# Nanobody design against a helix-turn-helix transcriptional regulator from Actinomycetes

Target sequence: MNGLTDREREVLALVGRGMSNEEIARELVLSPATAKTHVSRAMVKLGVRDRAQLVVLAYETALVTPGWSRDG

Starting nanobody, numbered sequentially along the chain: QVQLQESGGGLVQPGGSLRLSCSASGSISSFDVLGWYRQALGKQRELVANIFADGGTYYIDSVKGRFTISRDNAKNMVYLQMNSLKPEDTAVYFCNANTISDDPSGRMYEYWGQGTQVTVSS

The two are predicted to dock like this:
């Protein structure tokens, strides 16, 4: 999650659920191009080269990072 | 097939300025991410700045306020304006461009220039 914005983390979580850019766009009320841009920002910041790698990181980091992962 | 070539590197005194240019052999408007990375001697390549398709920018903390990334789609150029240069900015600077495929793989294709040396020394 190094340096991801809140929107980028949100998009990463949706990628981890197996959603396409079009599905993410609909979920977040964005254009497909804007959704793709958020995915690209996450990919660059996380150093991954395809969506499968992004899904793997979303699964691993989302299980560690979400609000319920603090003390509780 | 896009080719990237950097220019504008050189030797400069601390506090000085340089403007790096990156010329693309094809349209840069098709790229999802454009950026600059740098690699100092004996260190790993690190991100410096990105400019995204929506015009948004990202800078690492050590260059914020001193460096500005920009693009000129008509000329197929990416620029890095570097002000208030410090010795720790000494590195080879690389232009980077990325596309992300629209197919389900979402594969990122990276393109790199050969680099231009920036040396900040008194």
């Amino acid at each position: 999650m190094n340096g991801l914005t809140d929107r980028e983390r949100e998009v990463l979580a949706l990628v981890g659920r197996g959603m396409s850019n079009e599905e993410i766009a609909r979920e977040l009320v964005l254009s497909p191009a804007t959704a793709k841009t958020h995915v690209s920002r996450a990919m660059v910041k996380l150093g991954v080269r395809d969506r499968a790698q992004l899904v793997v990181l979303a699964y691993e980091t989302a299980l560690v990072t979400p609000g319920w992962s603090r003390d509780g | 097939q896009v080719q990237l070539q950097e220019s504008g590197g050189g030797l400069v005194q601390p506090g000085g300025s340089l403007r790096l240019s990156c010329s693309a052999s094809g349209s840069i408007s098709s790229f999802d991410v454009l950026g600059w990375y740098r690699q100092a001697l004996g260190k790993q390549r690190e991100l410096v700045a990105n400019i995204f398709a929506d015009g948004g920018t990202y800078y690492i903390d050590s260059v914020k306020g001193r460096f500005t990334i920009s693009r000129d789609n008509a000329k197929n150029m990416v620029y890095l304006q570097m002000n208030s240069l410090k010795p720790e900015d000494t590195a080879v600077y690389f232009c980077n461009a990325n596309t992300i495929s629209d197919d389900p793989s979402g594969r990122m294709y990276e393109y790199w220039g050969q680099g231009t040396q920036v040396t900040v020394s008194s």

All structures and changes in binding described here were predicted by computation, and none was measured.

## 1. A53N

The A53N mutant scored level with the starting design and was not kept. In CDR2, A53 had only grazed the target's T37, and the larger, polar asparagine found no steady contact, so little was gained or lost.

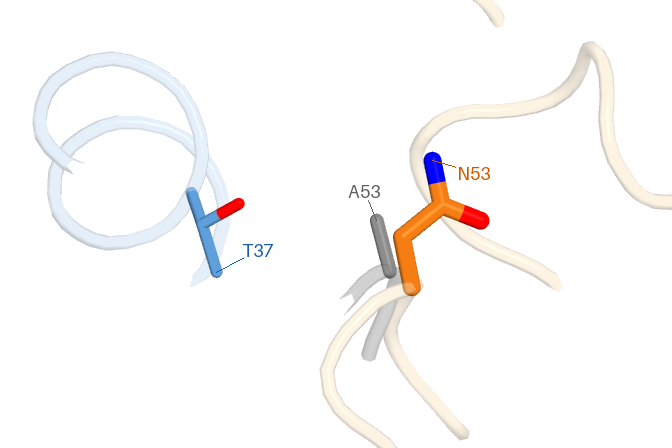
A53N beside target T37, with the old side chain gray, the new one orange and target residues blue, as in all close-ups. In every panel, a dashed line is a polar contact in that particular model; some don't hold up in repeat predictions, and the text doesn't count them.

## 2. D54Y

D54Y scored below the starting design. D54, also in CDR2, had packed against the target's T37 and formed a salt bridge with its R41. Tyrosine removed the negative charge, a possible cause of the drop, but the mutant could not be placed reliably on the target.

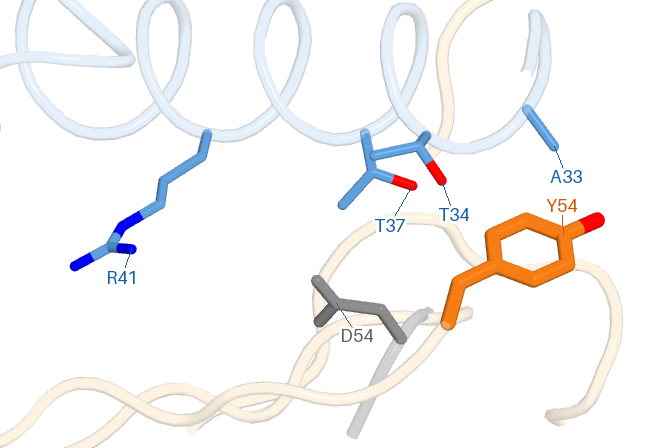
D54Y with target A33, T34, T37 and R41.

## 3. D54Y/I100H/Y109I

Adding two CDR3 mutations, I100H and Y109I, to D54Y also gave a score below the start. I100 had lain against the target's K36, S40 and M43, with a backbone hydrogen bond to K36, whereas Y109 had no lasting target contact. The binding geometry was uncertain, and this mutant alone could not show which mutation was responsible.

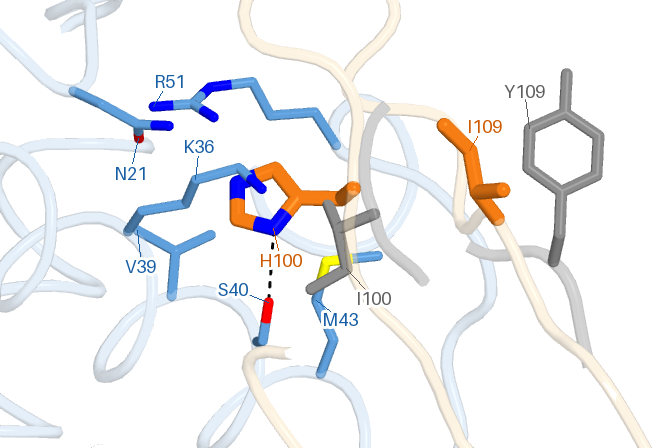
I100H and Y109I with target N21, K36, V39, S40, M43 and R51.

## 4. D54Y/I100V/D102N

The starting design again scored above the mutant when D54Y was combined with I100V and D102N. Valine shortened the side chain packed at position 100, and both aspartates that formed salt bridges were lost: D54 to the target's R41 and D102 to its K36. Any of these may have mattered, as no dependable binding mode emerged.

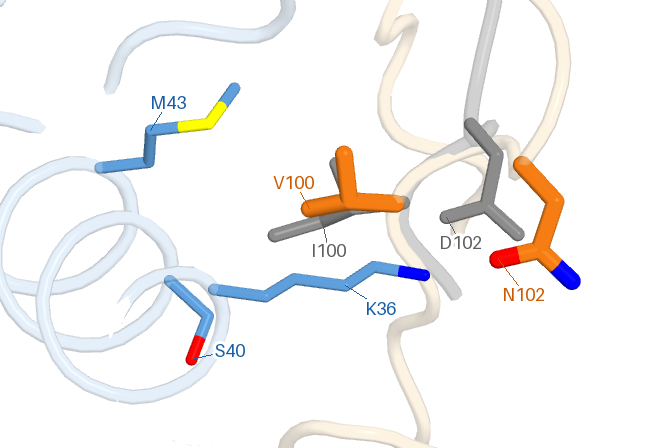
I100V and D102N laid onto the earlier design's pose, with target K36, S40 and M43.

## 5. F52L/D102Q/G106N

F52L/D102Q/G106N scored below the start. It removed the CDR2 ring that rested on the target's R41, neutralized the partner of target K36, and added a side chain where G106 skimmed target M43 and R49 to R51. The complex was too uncertain to separate these effects.

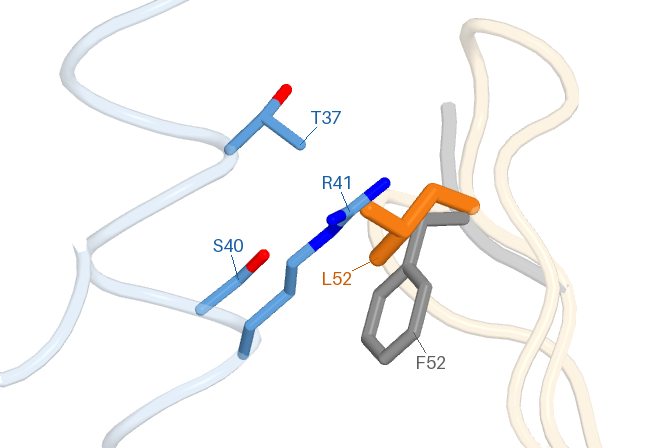
F52L laid onto the earlier design's pose, with target T37, S40 and R41.

## 6. D54Y/I100H

The double mutant D54Y/I100H scored far above the start and became the best design so far. Y54 packed against the target's T37 and H38 and hydrogen-bonded to R41 in place of the salt bridge. H100 kept the isoleucine's contacts, reached target V39, and added hydrogen bonds to target N21 and S40. Histidine offers both a flat ring and polar nitrogens, which seems to suit this partly polar, partly hydrophobic site.

Elsewhere, the nanobody's D32 gained packing on target T37 and S40 and a hydrogen bond to S40. Its V33 left target V44, and D102 lost its salt bridge.

Since D54Y alone had scored below the start, the gain needed I100H, either by itself or in partnership with the tyrosine. Mutant 3 differed from this one only by Y109I, so that mutation was costly despite the lack of contacts there, perhaps because Y109 supports the CDR3 loop.

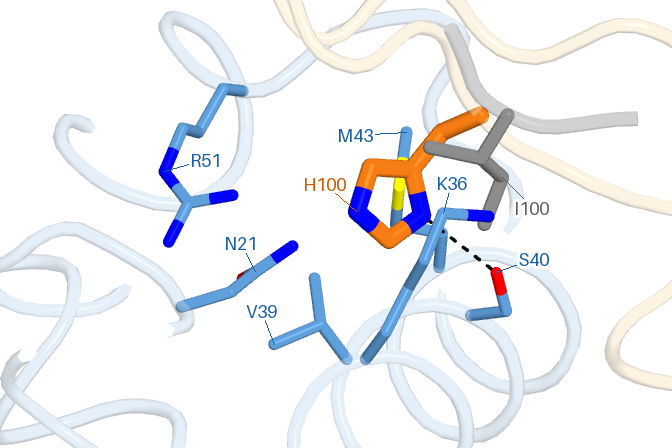
I100H with target N21, K36, V39, S40, M43 and R51.

## 7. S105Y

Built on D54Y/I100H, S105Y scored below that design. Serine and tyrosine at this CDR3 position made the same backbone-to-backbone hydrogen bond with the target's R51. The ring added no contact, and the interface did not explain the drop.

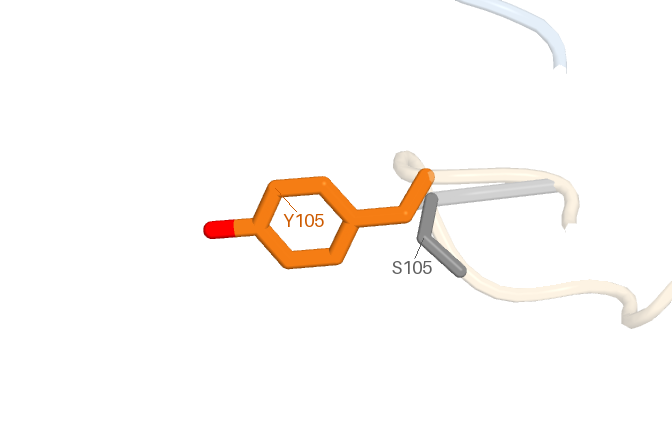
S105Y, with no target residue close enough to be drawn.

## 8. H100I/M108I

H100I/M108I fell far below the best design so far and had no well-defined position on the target. Restoring isoleucine removed the ring that hydrogen-bonded to target N21 and S40. M108 in CDR3 had packed against target M43, V44 and R49, with a backbone hydrogen bond to R49, and a shorter, branched side chain may fit there less well. Either mutation could have contributed.

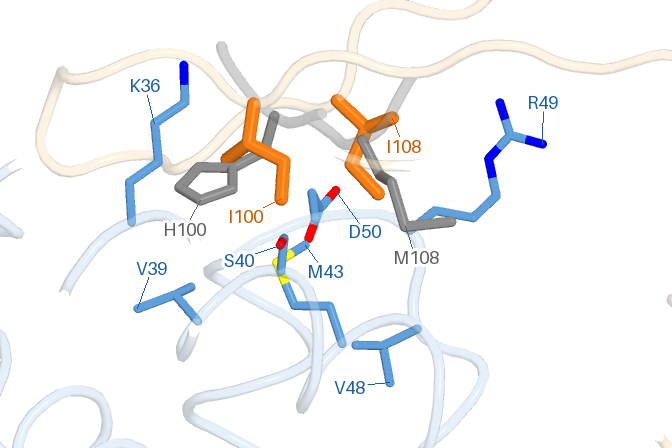
H100I and M108I with target K36, V39, S40, M43, V48, R49 and D50.

## 9. D32E/A53W/N98S

A score far below the best design so far followed D32E/A53W/N98S. D32 in CDR1 had formed a salt bridge with target K36 and a hydrogen bond with S40, which the longer glutamate may have strained. Tryptophan added bulk near target T37, and serine shortened the CDR3 residue that packed on target V44. With no reliable model of the complex, the cause remained open.

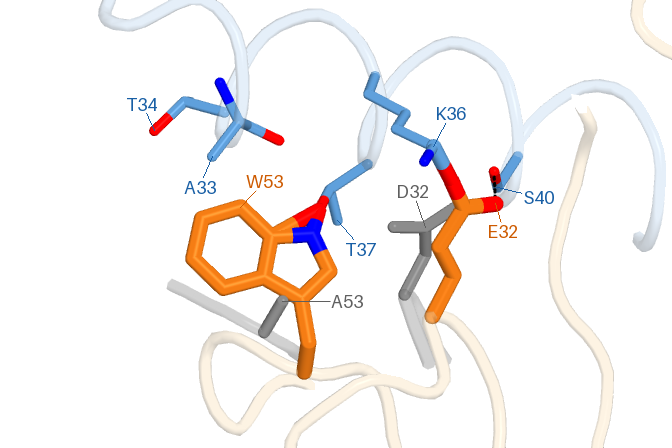
D32E and A53W with target A33, T34, K36, T37 and S40.

## 10. A53N/P104G/S105Y

A53N/P104G/S105Y scored above D54Y/I100H, and all three mutations were carried forward. N53 now packed against the target's T37. G104 gave up the proline's faint contact with target R51, while Y105 retained the backbone hydrogen bond to that residue.

Individually, A53N had made no difference to the starting design and S105Y had lowered the score of D54Y/I100H. Replacing rigid proline with flexible glycine may have helped the loop accommodate the tyrosine, but P104G was never tested alone.

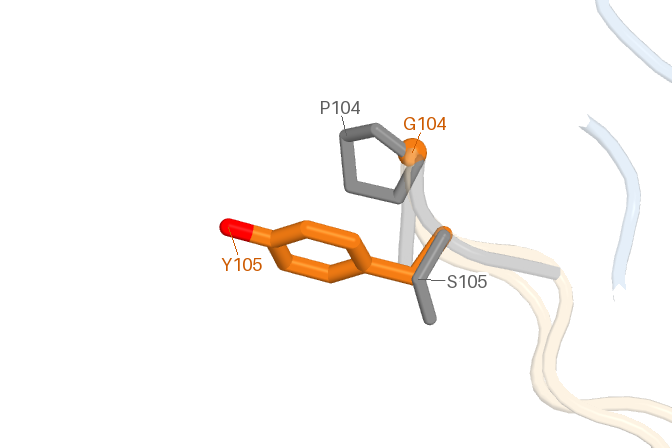
S105Y and P104G, with no target residue close enough to be drawn.

## 11. V33A/F52W/Y54F

With V33A/F52W/Y54F, the score dropped far below the new best design. All three positions had touched the target's R41: V33 and F52 by packing, Y54 through a hydrogen bond. The mutations shrank the first, enlarged the second and removed the hydroxyl from the third. Together they may have disrupted the fit around that arginine, though the mutant's placement was too doubtful to tell.

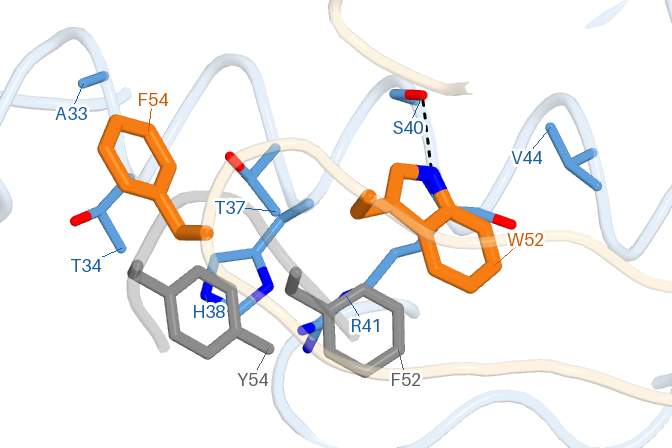
Y54F and F52W with target A33, T34, T37, H38, S40, R41 and V44.

## 12. H100M

H100M on its own scored far below the best design so far. Methionine kept the backbone hydrogen bond to target K36 and the packing on K36 and V39. It lost the hydrogen bonds to N21 and S40, along with the packing on S40 and M43. New contacts from the nanobody's V33 to target V44 and from M108 to target S40 did not compensate. A flexible hydrophobic chain appeared to be a poor substitute for the polar ring.

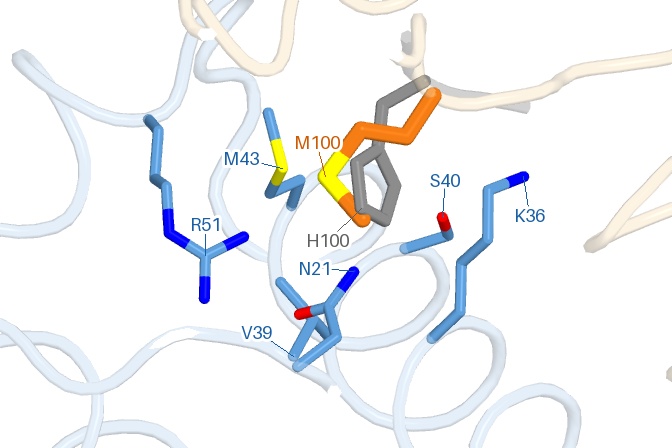
H100M with target N21, K36, V39, S40, M43 and R51.

## 13. V33I

V33I scored above the best design so far and replaced it. Like valine, isoleucine at this CDR1 position packed against the target's S40 and R41, and its extra carbon probably filled the space more fully. The gain came even though the nanobody's N53 stopped packing on target T37.

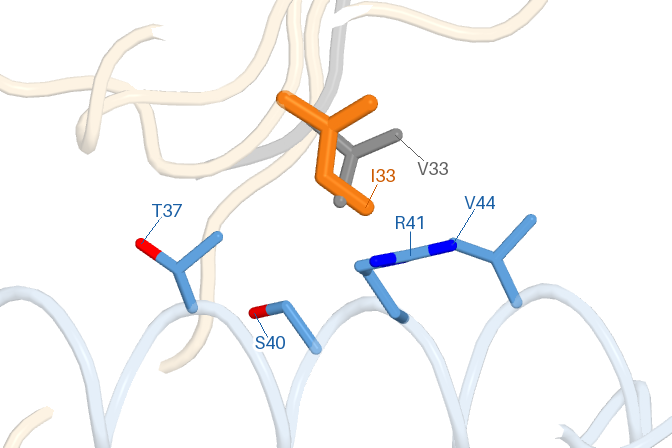
V33I with target T37, S40, R41 and V44.

## 14. N53I/Y54T/H100E

Against the V33I design, N53I/Y54T/H100E scored far lower. I53 only brushed the target's T37. T54 packed on target A33 and T34 but lost the tyrosine's contacts with T37, H38 and R41. E100 kept the hydrogen bonds to target N21 and K36 and gained a salt bridge with R51, yet lost the hydrogen bond to S40 and packed only on M43. The nanobody's D32 also left T37, while M108 gained packing on S40. The new charge pair apparently could not offset the loss of two well-packed rings.

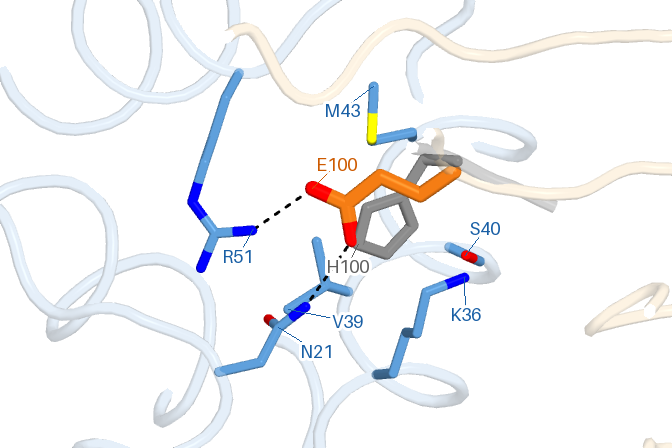
H100E with target N21, K36, V39, S40, M43 and R51.

## 15. I33T

The single mutation I33T put the score far below the best design so far. Threonine is smaller and more polar than isoleucine, and it made only glancing contact with the target's T37, S40 and R41. The order of isoleucine, then valine, then threonine suggested that this position needs hydrophobic bulk.

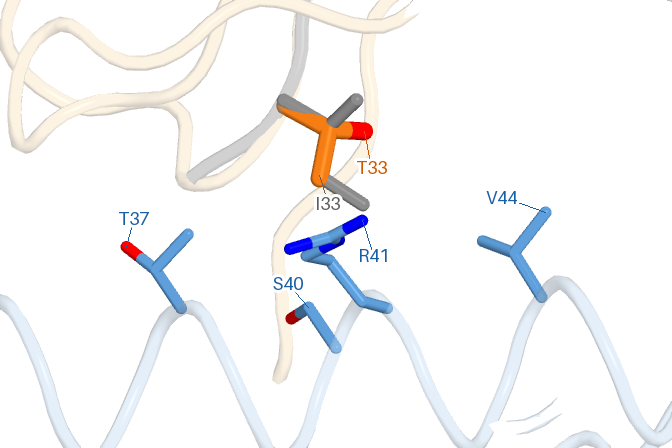
I33T with target T37, S40, R41 and V44.

## 16. N53S

N53S scored about the same as the best design so far, which kept its asparagine. N53 had lain at the fringe of the interface, near target A33 and T37. Serine formed a hydrogen bond to T37 without clear benefit, perhaps because an exposed hydrogen bond largely replaces one made to water.

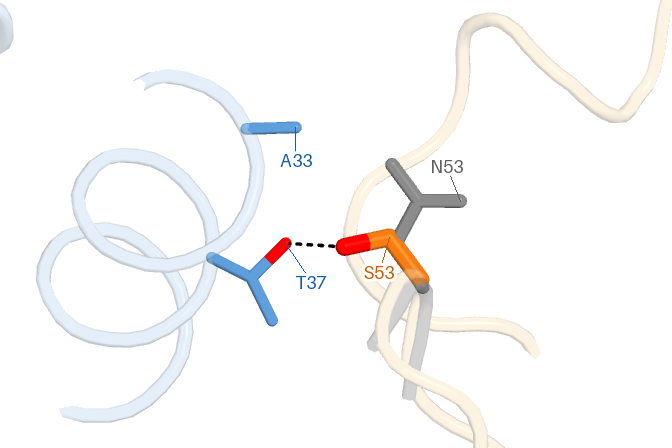
N53S with target A33 and T37.

## 17. D102Y/G106N/M108E

Three CDR3 mutations, D102Y/G106N/M108E, scored far below the best design so far. D102 had hydrogen-bonded to target N21 and packed on K36, and G106 had made a backbone hydrogen bond with target R51. Larger side chains may have disturbed this stretch of loop, while glutamate put a charge where M108 had covered the target's hydrophobic M43 and V44. These were only possibilities, since the mutant could not be positioned with confidence.

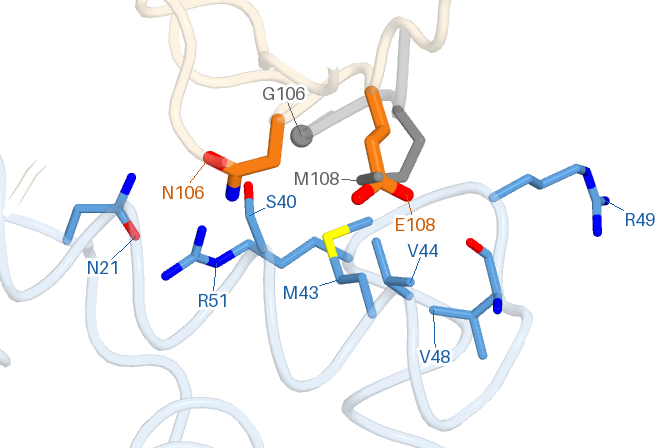
M108E and G106N laid onto the earlier design's pose, with target N21, S40, M43, V44, V48, R49 and R51.

## 18. H100E/M108V

H100E/M108V came in far below the best design so far. As in mutant 14, E100 formed a salt bridge with target R51 but lost the histidine's hydrogen bond to S40 and most of its packing. V108 held on to target M43 and R49, including the backbone hydrogen bond, but no longer reached V44. Lost packing at either position could have contributed.

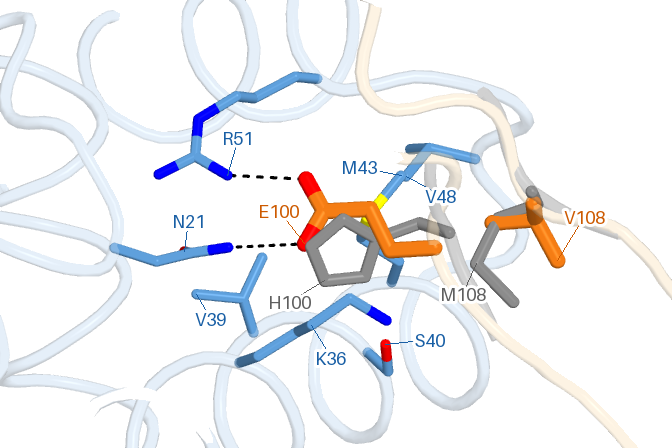
H100E and M108V with target N21, K36, V39, S40, M43, V48 and R51.

## What the predictions favor

The best design overall was mutant 13, carrying V33I/A53N/D54Y/I100H/P104G/S105Y. It scored far above the start, with a confidently predicted interface.

Final sequence: QVQLQESGGGLVQPGGSLRLSCSASGSISSFDILGWYRQALGKQRELVANIFNYGGTYYIDSVKGRFTISRDNAKNMVYLQMNSLKPEDTAVYFCNANTHSDDGYGRMYEYWGQGTQVTVSS

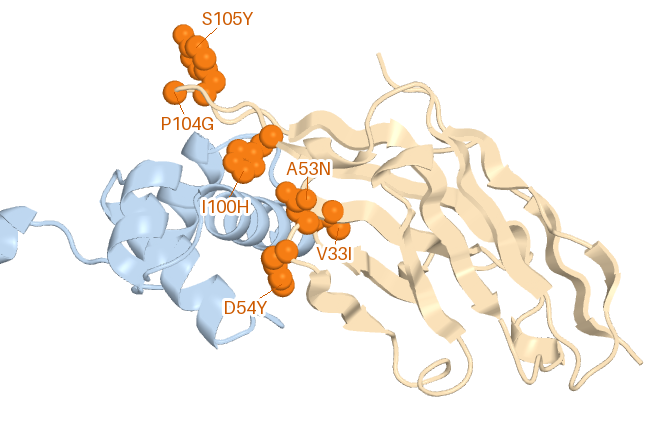
The final complex, with the target pale blue, the nanobody pale orange and side chains that differ from the start as orange spheres.

The predictions favor histidine at nanobody position 100, where it can pack on target K36, V39, S40 and M43 while hydrogen-bonding to N21 and S40. Around the target's R41, they favor hydrophobic I33, aromatic F52 and a tyrosine at 54, the last only alongside H100.

The nanobody's acidic D32 paired with target K36, its long, hydrophobic M108 covered target M43 and V44, and its CDR3 backbone bonded to target R49 and R51. These are worth preserving, although D32, F52 and M108 were changed only in combinations. Position 53 tolerated alanine, asparagine and serine, and Y105 was favored only together with N53 and G104.

The predictions argue against a small polar residue at 33, methionine at 100 and isoleucine at 109. Both mutants with glutamate at 100 also scored far below the best design despite a new salt bridge, so this target appears to want close packing supported by hydrogen bonds more than added charge pairs.